Editing a nanobody against protein NinG

The target is protein NinG, possibly a single domain of it: MQKLRRRRCKICREWFHPKYSNIWWCCPEHGAELAIRRINKEKEKVLAKRKKEQREKEIKAKDKLKARKLAVKPLSYFTKQAQTAFNAFIRERDKDEPCISCGRFHEGQYHAGHYRTTGANPELRFDEDNCHKQCAPCNNHLSGNIENYTPRLIEKIGQERFDRLMGSHELPKWKREDYERVRDHYRKKLKELKDVH

The starting binder is a nanobody, numbered sequentially along its chain: EVQLVESGGGVVQPGGSLRLSCAASGSIASANFMAWYRQAPGKQRELVALIFRGGSTYSADSVKGRFTISRVNAKDTVYLQMNSLRPEDTALYYCYMLRRQGGDFKDYWGQGTLVTVSS

Modelled complex:
């Protein structure tokens, strides 16, 4: 009962009786071919592992470099990112409305026009009631725009919300993280508005 | 620096009238608008009426037809004529000016004049 059971050769698939329990080939030529296949399979595994490890190292290095670059940016860089995201949301929110000041529809790009200026009222910079779609002439050049903006704004948001804008507000002490939070918030809100399929 | 000084407040019976005045220490002709606000105890300050540089006006629904804002640029003065006064008109009344300065808007507030409508 010491004879080994027959098995199929892994190369030709023909039956044979192995001499030792670790023999899976019927002849020396197929033994050499099987050894070559095993070596090549092991080389492929090593190369795939090294490629995966190299990709992981490259991603980690990129992330670390990106974090270092962001750490030296001035606060104004993050304020601008937040403002861009907020302004894009305002234009999309109001896309089907006329200019808040002149009441006309225009071709071309609109601005996100702040009613209370962000220079004099930094606490209202990202206030959705303080910012509405406005054409370039009204936004840039017409000193009478506040006069046209005011009645249309009161009609749009109501007197209670208008009175809130004209009231006293605490100045914010926002840090980089606060502006990043605003940026991410309005990027998400904009995507949600555009995803109304 | 422009200062705004209100006067003409007082105690009046329901149905009565008062005229508020706001004297400015500087020219109001260039102001983008002038306004009256009011604040009752425990309430948010609210717009009552405003008058634009061009002379058009806006009044809050709660006072429309009863209160009239006017301005006399030659006197640097803004008025609020208040008729048919009601107890709910009891408040501290503030004069307000919005004016463009140096590429931005600057707001100016008076100290307020008290109006009491006693039943």
């Amino acid at each position: 009962m010491q004879k080994l059971r027959r098995r199929r050769c892994k190369i030709c698939r023909e039956w044979f009786h192995p001499k030792y329990s670790n023999i899976w080939w019927c002849c020396p030529e197929h033994g050499a071919e099987l050894a070559i296949r095993r070596i090549n399979k092991e080389k492929e595994k090593v190369l795939a592992k090294r490629k995966k490890e190299q990709r992981e190292k490259e991603i980690k290095a990129k992330d670390k470099l990106k974090a270092r670059k962001l750490a030296v940016k001035p606060l104004s860089y993050f304020t601008k990112q937040a403002q861009t995201a907020f302004n894009a949301f305002i234009r999309e929110r109001d896309k089907d409305e006329p200019c808040i000041s002149c009441g006309r529809f225009h071709e071309g790009q609109y601005h996100a026009g702040h009613y209370r200026t962000t220079g004099a009222n930094p606490e209202l910079r990202f206030d959705e009631d303080n910012c509405h779609k406005q054409c370039a002439p009204c936004n840039n050049h017409l000193s009478g725009n506040i006069e046209n903006y005011t009645p249309r704004l009161i009609e749009k948001i109501g007197q209670e919300r208008f009175d809130r804008l004209m009231g006293s507000h605490e100045l914010p002490k926002w840090k980089r993280e606060d502006y990043e939070r605003v940026r991410d918030h309005y990027r998400k809100k904009l995507k949600e508005l555009k995803d109304v399929h | 620096e422009v200062q705004l000084v209100e006067s003409g407040g007082g105690v009046v019976q329901p149905g009565g009238s008062l005229r508020l005045s706001c004297a400015a220490s500087g020219s109001i002709a260039s102001a983008n608008f002038m306004a009256w606000y009011r604040q009752a105890p425990g309430k948010q300050r609210e717009l009552v009426a405003l008058i634009f540089r061009g002379g058009s006006t806006y009044s809050a629904d709660s006072v429309k037809g009863r209160f009239t804002i006017s301005r006399v640029n030659a006197k640097d003065t803004v008025y609020l004529q208040m008729n048919s006064l009601r107890p709910e008109d009891t408040a501290l009344y503030y004069c307000y000016m919005l004016r463009r300065q140096g590429g931005d808007f600057k707001d100016y507030w008076g100290q307020g004049t008290l109006v009491t409508v006693s039943s």

Binding was never measured, and every structure and outcome here is a computed prediction.

The first mutant has leucine in place of Tyr96, in the binder's CDR3, and is predicted to outperform the starting design. The tyrosine rests against the target's Met166, which the smaller leucine only grazes. Elsewhere, the binder's Ser56 gains a hydrogen bond to the target's Glu147, and its Asp104 gains one to the backbone of the target's Gly119. Removing bulk may let the neighboring loops settle more comfortably. Leu96 is carried forward.

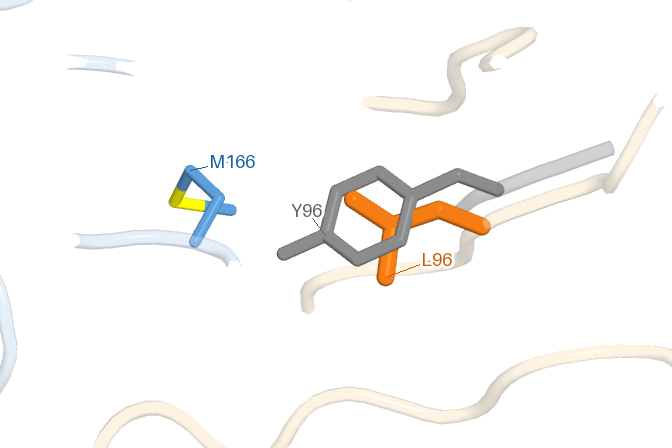
Leucine in place of Tyr96 near Met166, with the old side chain gray, the new one orange and the target blue. Each close-up shows one of several predicted models, with close polar atoms joined by dashes; some don't hold up in repeat predictions, and the text doesn't count them.

Judged against the best design so far, lysine in place of Leu98 in CDR3 confers greatly diminished predicted binding. The leucine makes light contact with the target's Ile146, while the mutant cannot be placed on the target with confidence. A plausible reason is that a positive charge is unwelcome between this greasy residue and the target's positive Arg116. Leu98 stays.

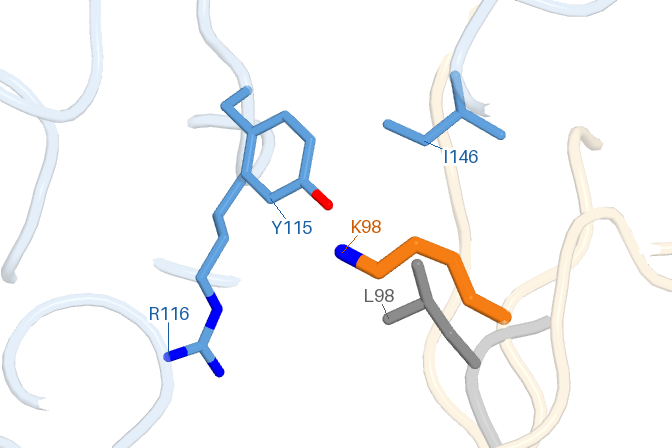
Lysine in place of Leu98, with the target's Tyr115, Arg116 and Ile146.

The next mutant combines leucine in place of Phe52 in CDR2 with tryptophan in place of Leu96 and methionine in place of Phe105 in CDR3, and these edits make its predicted binding far worse. Beforehand, Phe52 lies against the target's Glu147 and Thr150, Leu96 grazes Met166, and Phe105 covers Thr117, Ser143 and Ile146. Afterward, no reliable arrangement emerges. Tryptophan may crowd a site where less bulk helped, but the blame cannot be assigned to any single edit. All three are dropped.

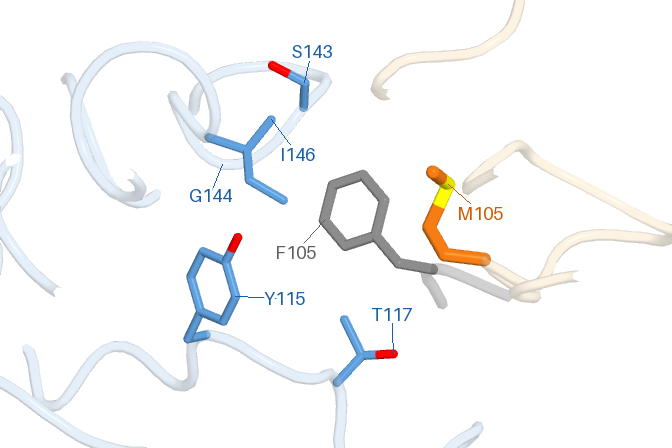
Methionine in place of Phe105, laid onto the earlier design's pose, with the target's Tyr115, Thr117, Ser143, Gly144 and Ile146.

As a result of three CDR3 edits, phenylalanine in place of Leu98, serine in place of Gln101 and glycine in place of Phe105, predicted affinity is gained. Position 98 trades its light touch on the target's Ile146 for firmer contact with Thr117. Position 105 gives up its broad contact and only skims the target's Thr117, Gly119 and Ala120, while position 101 has no lasting contact in either form.

The binder also repositions. Its Tyr37 hydrogen bonds to the backbone of the target's Met166, and its Leu47 and Leu50 close against that methionine, though its Gln44 leaves the target's Glu160 and Asp163. The ring at 98 may take over from the ring lost at 105, but the credit belongs to the set, and all three edits are kept.

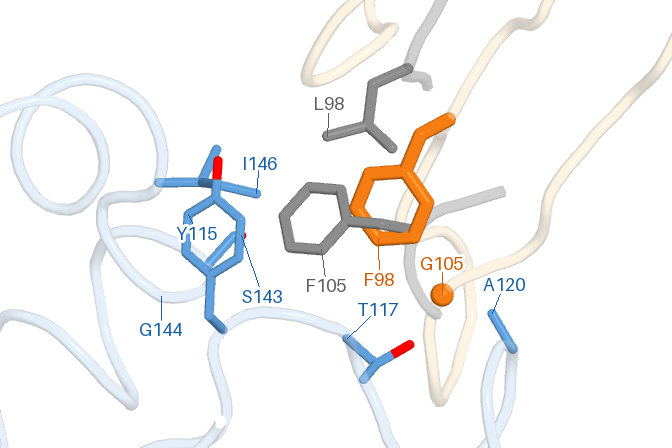
Phenylalanine in place of Leu98 and glycine in place of Phe105, with the target's Tyr115, Thr117, Ala120, Ser143, Gly144 and Ile146.

What is modeled next is histidine in place of Gly105, and it appears to leave binding essentially unaffected. Histidine reaches farther than glycine, lying against the target's Arg116 and Thr117 and hydrogen bonding to Asn121. However, the binder moves, and its Tyr37, Leu47 and Leu50 lose those contacts with the target's Met166. The gains and losses seem to cancel, and Gly105 remains.

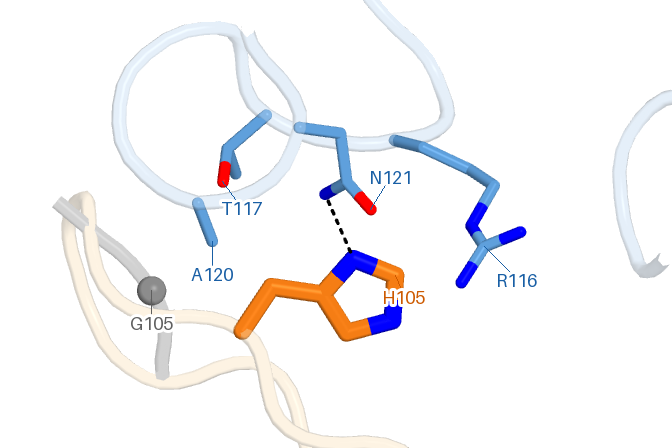
Histidine in place of Gly105, with the target's Arg116, Thr117, Ala120 and Asn121.

With tryptophan in place of Phe98, the binder is predicted to roughly match the best design so far. Both rings lean on the target's Thr117, so the site seems to have room for a larger aromatic without rewarding it. The binder's Lys64 gains a hydrogen bond to the target's Gln159, while its Asp107 loses a salt bridge to the target's Arg116. Phe98 is retained.

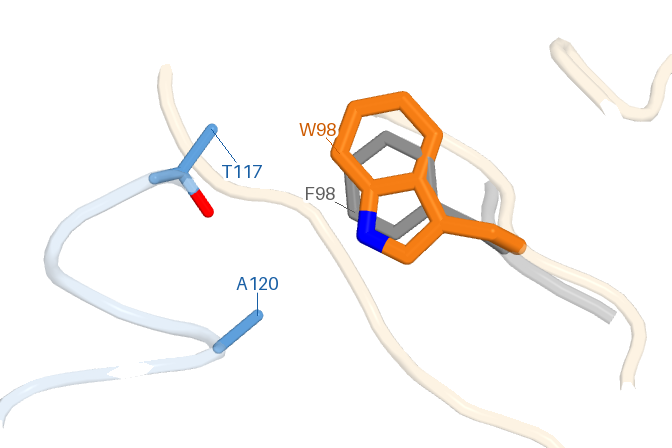
Tryptophan in place of Phe98, with the target's Thr117 and Ala120.

Compared with the best design so far, phenylalanine in place of Leu50 in CDR2 confers much weaker predicted binding. Leucine sits against the target's Met166, whereas phenylalanine meets Phe162 instead, and the binder's Asp61 loses its hydrogen bond to the target's Gln159. Both side chains are hydrophobic, so shape is the likely problem: a broad, rigid ring may not fit against this helix as leucine does. The edit is discarded.

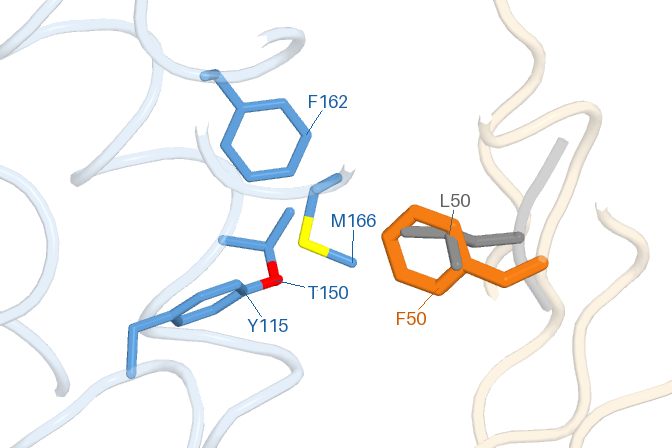
Phenylalanine in place of Leu50, with the target's Tyr115, Thr150, Phe162 and Met166.

Methionine in place of Tyr58, also in CDR2, makes the binder bind about the same in the prediction. Tyrosine contacts the target's Ile154, Gln159 and Phe162 and hydrogen bonds to Gln159 and Asp163. Methionine gives these up and lies against Pro151. The binder slides, loosening its hold on the target's Met166, while its Tyr37 finds a hydrogen bond to the target's Asp163. This alternative seating may make up for the losses. Tyr58 stays.

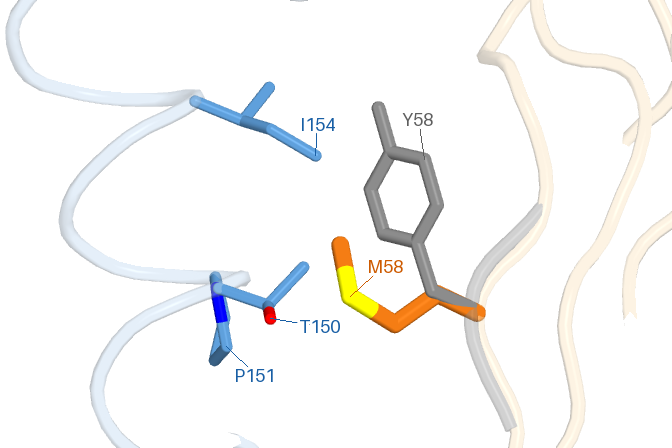
Methionine in place of Tyr58, the old binder laid onto the new pose, with the target's Thr150, Pro151 and Ile154.

With valine in place of Gly55 in CDR2, predicted affinity is neither gained nor lost. Either residue only brushes the target's Glu147, suggesting that the added side chain has little to grip. Some contacts with the target's Gln159 and Met166 lapse without apparent cost. The glycine is kept.

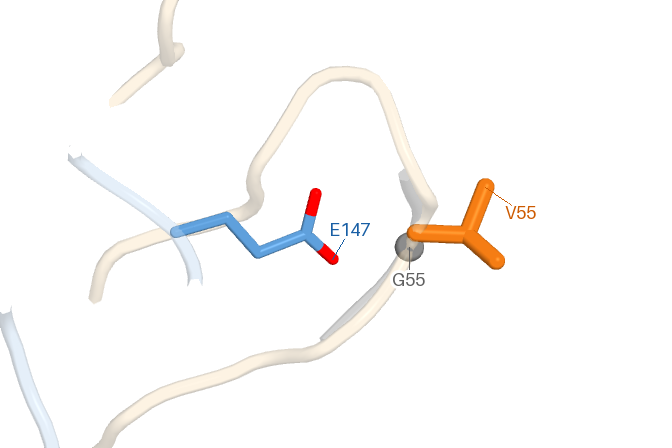
Valine in place of Gly55, with the target's Glu147.

Modeled here is arginine in place of Phe98, and it appears to impair binding severely. The ring's contact with the target's Thr117 gives way to a complex with no dependable structure. Leucine, phenylalanine and tryptophan are all accommodated here, and lysine and arginine are not, which strengthens the inference that a positive charge near the target's Arg116 is costly. Phe98 remains.

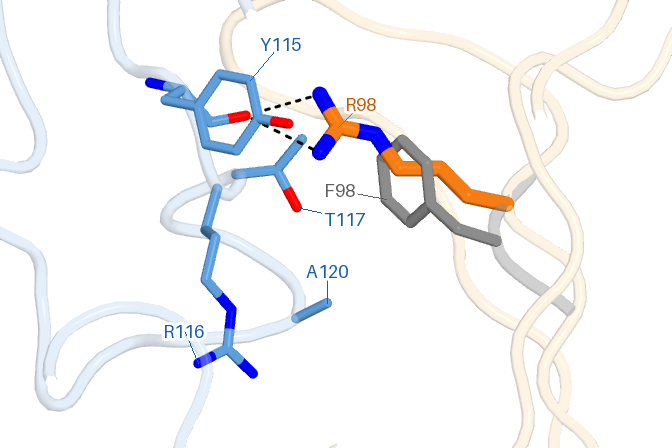
Arginine in place of Phe98, with the target's Tyr115, Arg116, Thr117 and Ala120.

With lysine in place of Arg53 in CDR2, the binder is expected to perform about as well as the best design so far. Both residues are long and positive, and both make only glancing contact with the target's Glu147. Neither forms a salt bridge with it, so the exchange probably has little to disturb. Arg53 is left as it is.

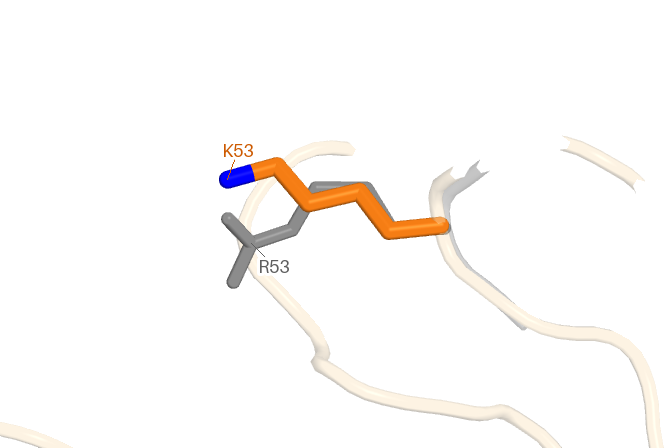
Lysine in place of Arg53, with no target residue close enough to be drawn.

Set against the best design so far, arginine in place of Tyr58 confers diminished predicted binding. Arginine still reaches the target's Ile154, but loses the tyrosine's contact with Phe162 and its hydrogen bonds to Gln159 and Asp163. The binder's Asp61 also lets go of the target's Gln159. Since methionine is tolerated without those tyrosine bonds, the trouble may be a charge on a partly hydrophobic patch, with no compensating change of seat. The edit is not kept.

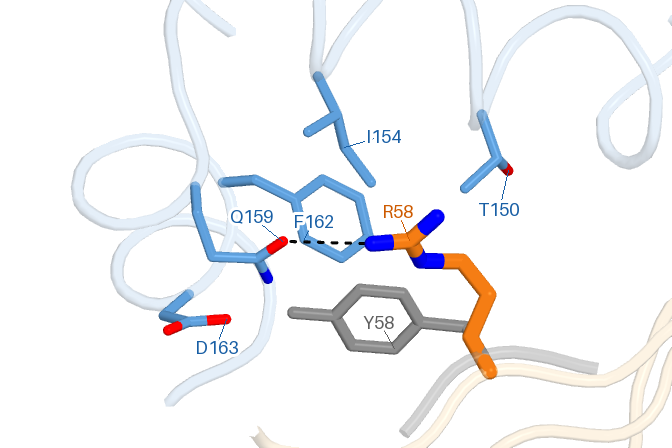
Arginine in place of Tyr58, with the target's Thr150, Ile154, Gln159, Phe162 and Asp163.

Tryptophan in place of Asp107 in CDR3 makes predicted binding far worse. The aspartate forms a salt bridge with the target's Arg116, and the mutant has no trustworthy placement at all. That bridge also disappears with tryptophan at position 98, at no evident cost, so the harm here probably involves the added bulk or the removal of the negative charge itself. Asp107 stays.

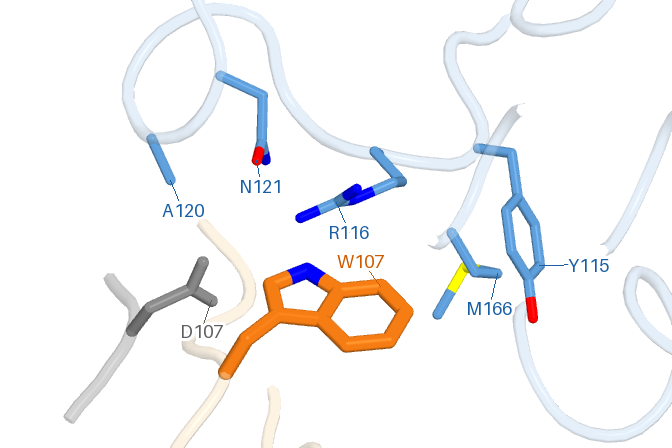
Tryptophan in place of Asp107, with the target's Tyr115, Arg116, Ala120, Asn121 and Met166.

As a result of leucine in place of Phe52, this time alone, predicted affinity is gained. Leucine keeps the ring's contacts with the target's Glu147 and Thr150 and gives up Ile146, which the binder's Asn32 now meets. The backbone of the binder's Arg53 gains a hydrogen bond to the target's Glu147 as that of Ser56 loses one, and some packing around the target's Met166 is lost. The smaller side chain may let CDR2 sit better on the helix. This same edit was part of the unsuccessful triple mutant, so a failed combination need not condemn each member. Leu52 is carried forward.

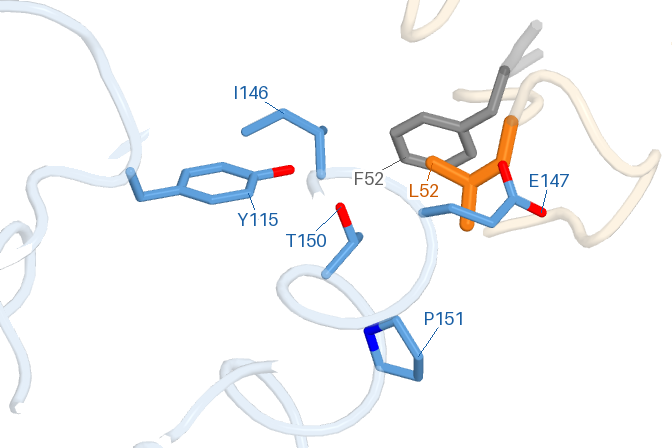
Leucine in place of Phe52, with the target's Tyr115, Ile146, Glu147, Thr150 and Pro151.

The model next considers serine in place of Gly54 in CDR2, which appears to leave binding unchanged. The backbone hydrogen bond to the target's Glu147 survives, and the serine hydroxyl adds another. Such a bond may be worth little when water can satisfy the same groups. Gly54 is retained.

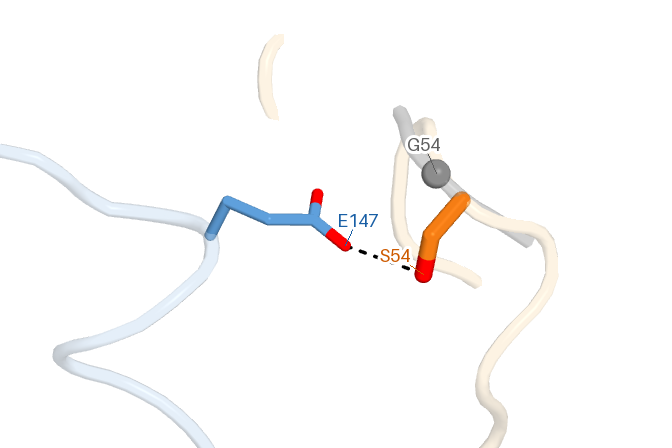
Serine in place of Gly54, with the target's Glu147.

With asparagine in place of Gly55, the binder is predicted to be about level with the best design so far. Glycine's faint contact with the target's Glu147 disappears, and asparagine finds no stable partner. Together with the valine mutant, this suggests a position at the margin of the interface. Gly55 stays.

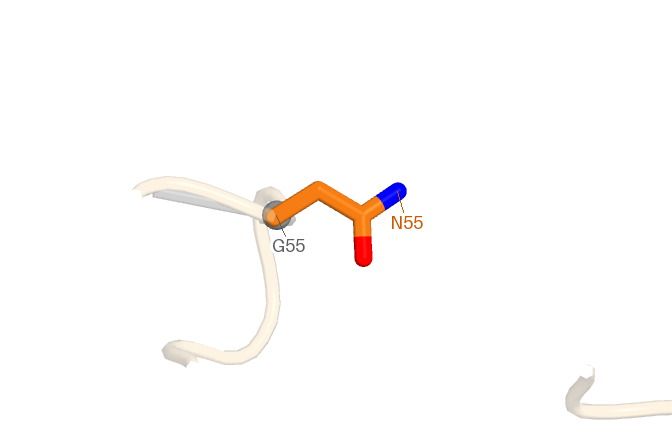
Asparagine in place of Gly55, with no target residue close enough to be drawn.

Judged against the best design so far, asparagine in place of Gly54, glutamate in place of Arg100 and alanine in place of Gly105 together confer greatly diminished predicted binding. In CDR3, Arg100 hydrogen bonds to the target's Asn139 and the backbones of His114 and Ser143, and lies against Thr117 and Ser143. Glutamate merely grazes the target's Leu142. Asn54 and Ala105 still touch the target's Glu147 and Thr117, respectively, but lose the backbone hydrogen bonds the glycines made. The charge reversal is the likeliest culprit, since glutamate cannot donate hydrogen bonds as arginine does, though it is not tested alone. None of these edits is kept.

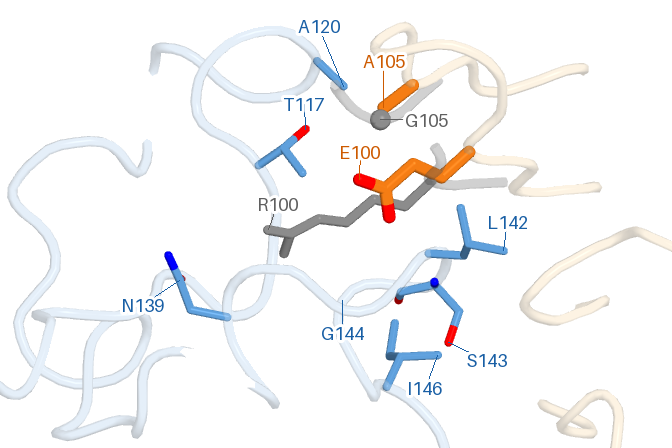
Glutamate in place of Arg100 and alanine in place of Gly105, with the target's Thr117, Ala120, Asn139, Leu142, Ser143, Gly144 and Ile146.

The best design overall carries Leu52, Leu96, Phe98, Ser101 and Gly105. Its interface is modeled with confidence, and it is predicted to bind far better than the starting nanobody.

Its sequence is: EVQLVESGGGVVQPGGSLRLSCAASGSIASANFMAWYRQAPGKQRELVALILRGGSTYSADSVKGRFTISRVNAKDTVYLQMNSLRPEDTALYYCLMFRRSGGDGKDYWGQGTLVTVSS

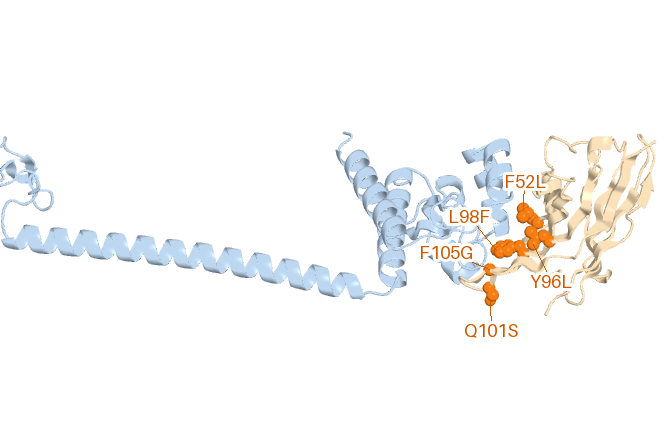
The final complex, with the target pale blue, the binder pale orange and the side chains that differ from the start as orange spheres.

Against this target, the predictions favor a binder that spans the helical surface from Ile146 to Met166 and the loop around Arg116 and Thr117. On the helices, the binder's Phe33, Tyr37 and Leu47 gather around the target's Met166, and the backbone at binder positions 53 and 54 holds the target's Glu147. Leucine is preferred to an aromatic ring at binder positions 50, 52 and 96. Position 58 suits an uncharged side chain with hydrophobic surface, tyrosine or methionine, while its neighbors Asp61 and Lys64 bond to the target's Gln159.

At the loop, the predictions favor a hydrophobic residue such as phenylalanine or tryptophan at binder position 98 and aspartate at 107, facing the target's Arg116. Arg100 seems worth preserving for its bonds to the target's His114, Asn139 and Ser143, and glycine suffices at 105. The substitutions tried singly at binder positions 53 to 55 bring nothing. The changes to avoid are positive charge at 98 or 58, a bulky ring at 50 or 107 and, with less certainty, negative charge at 100.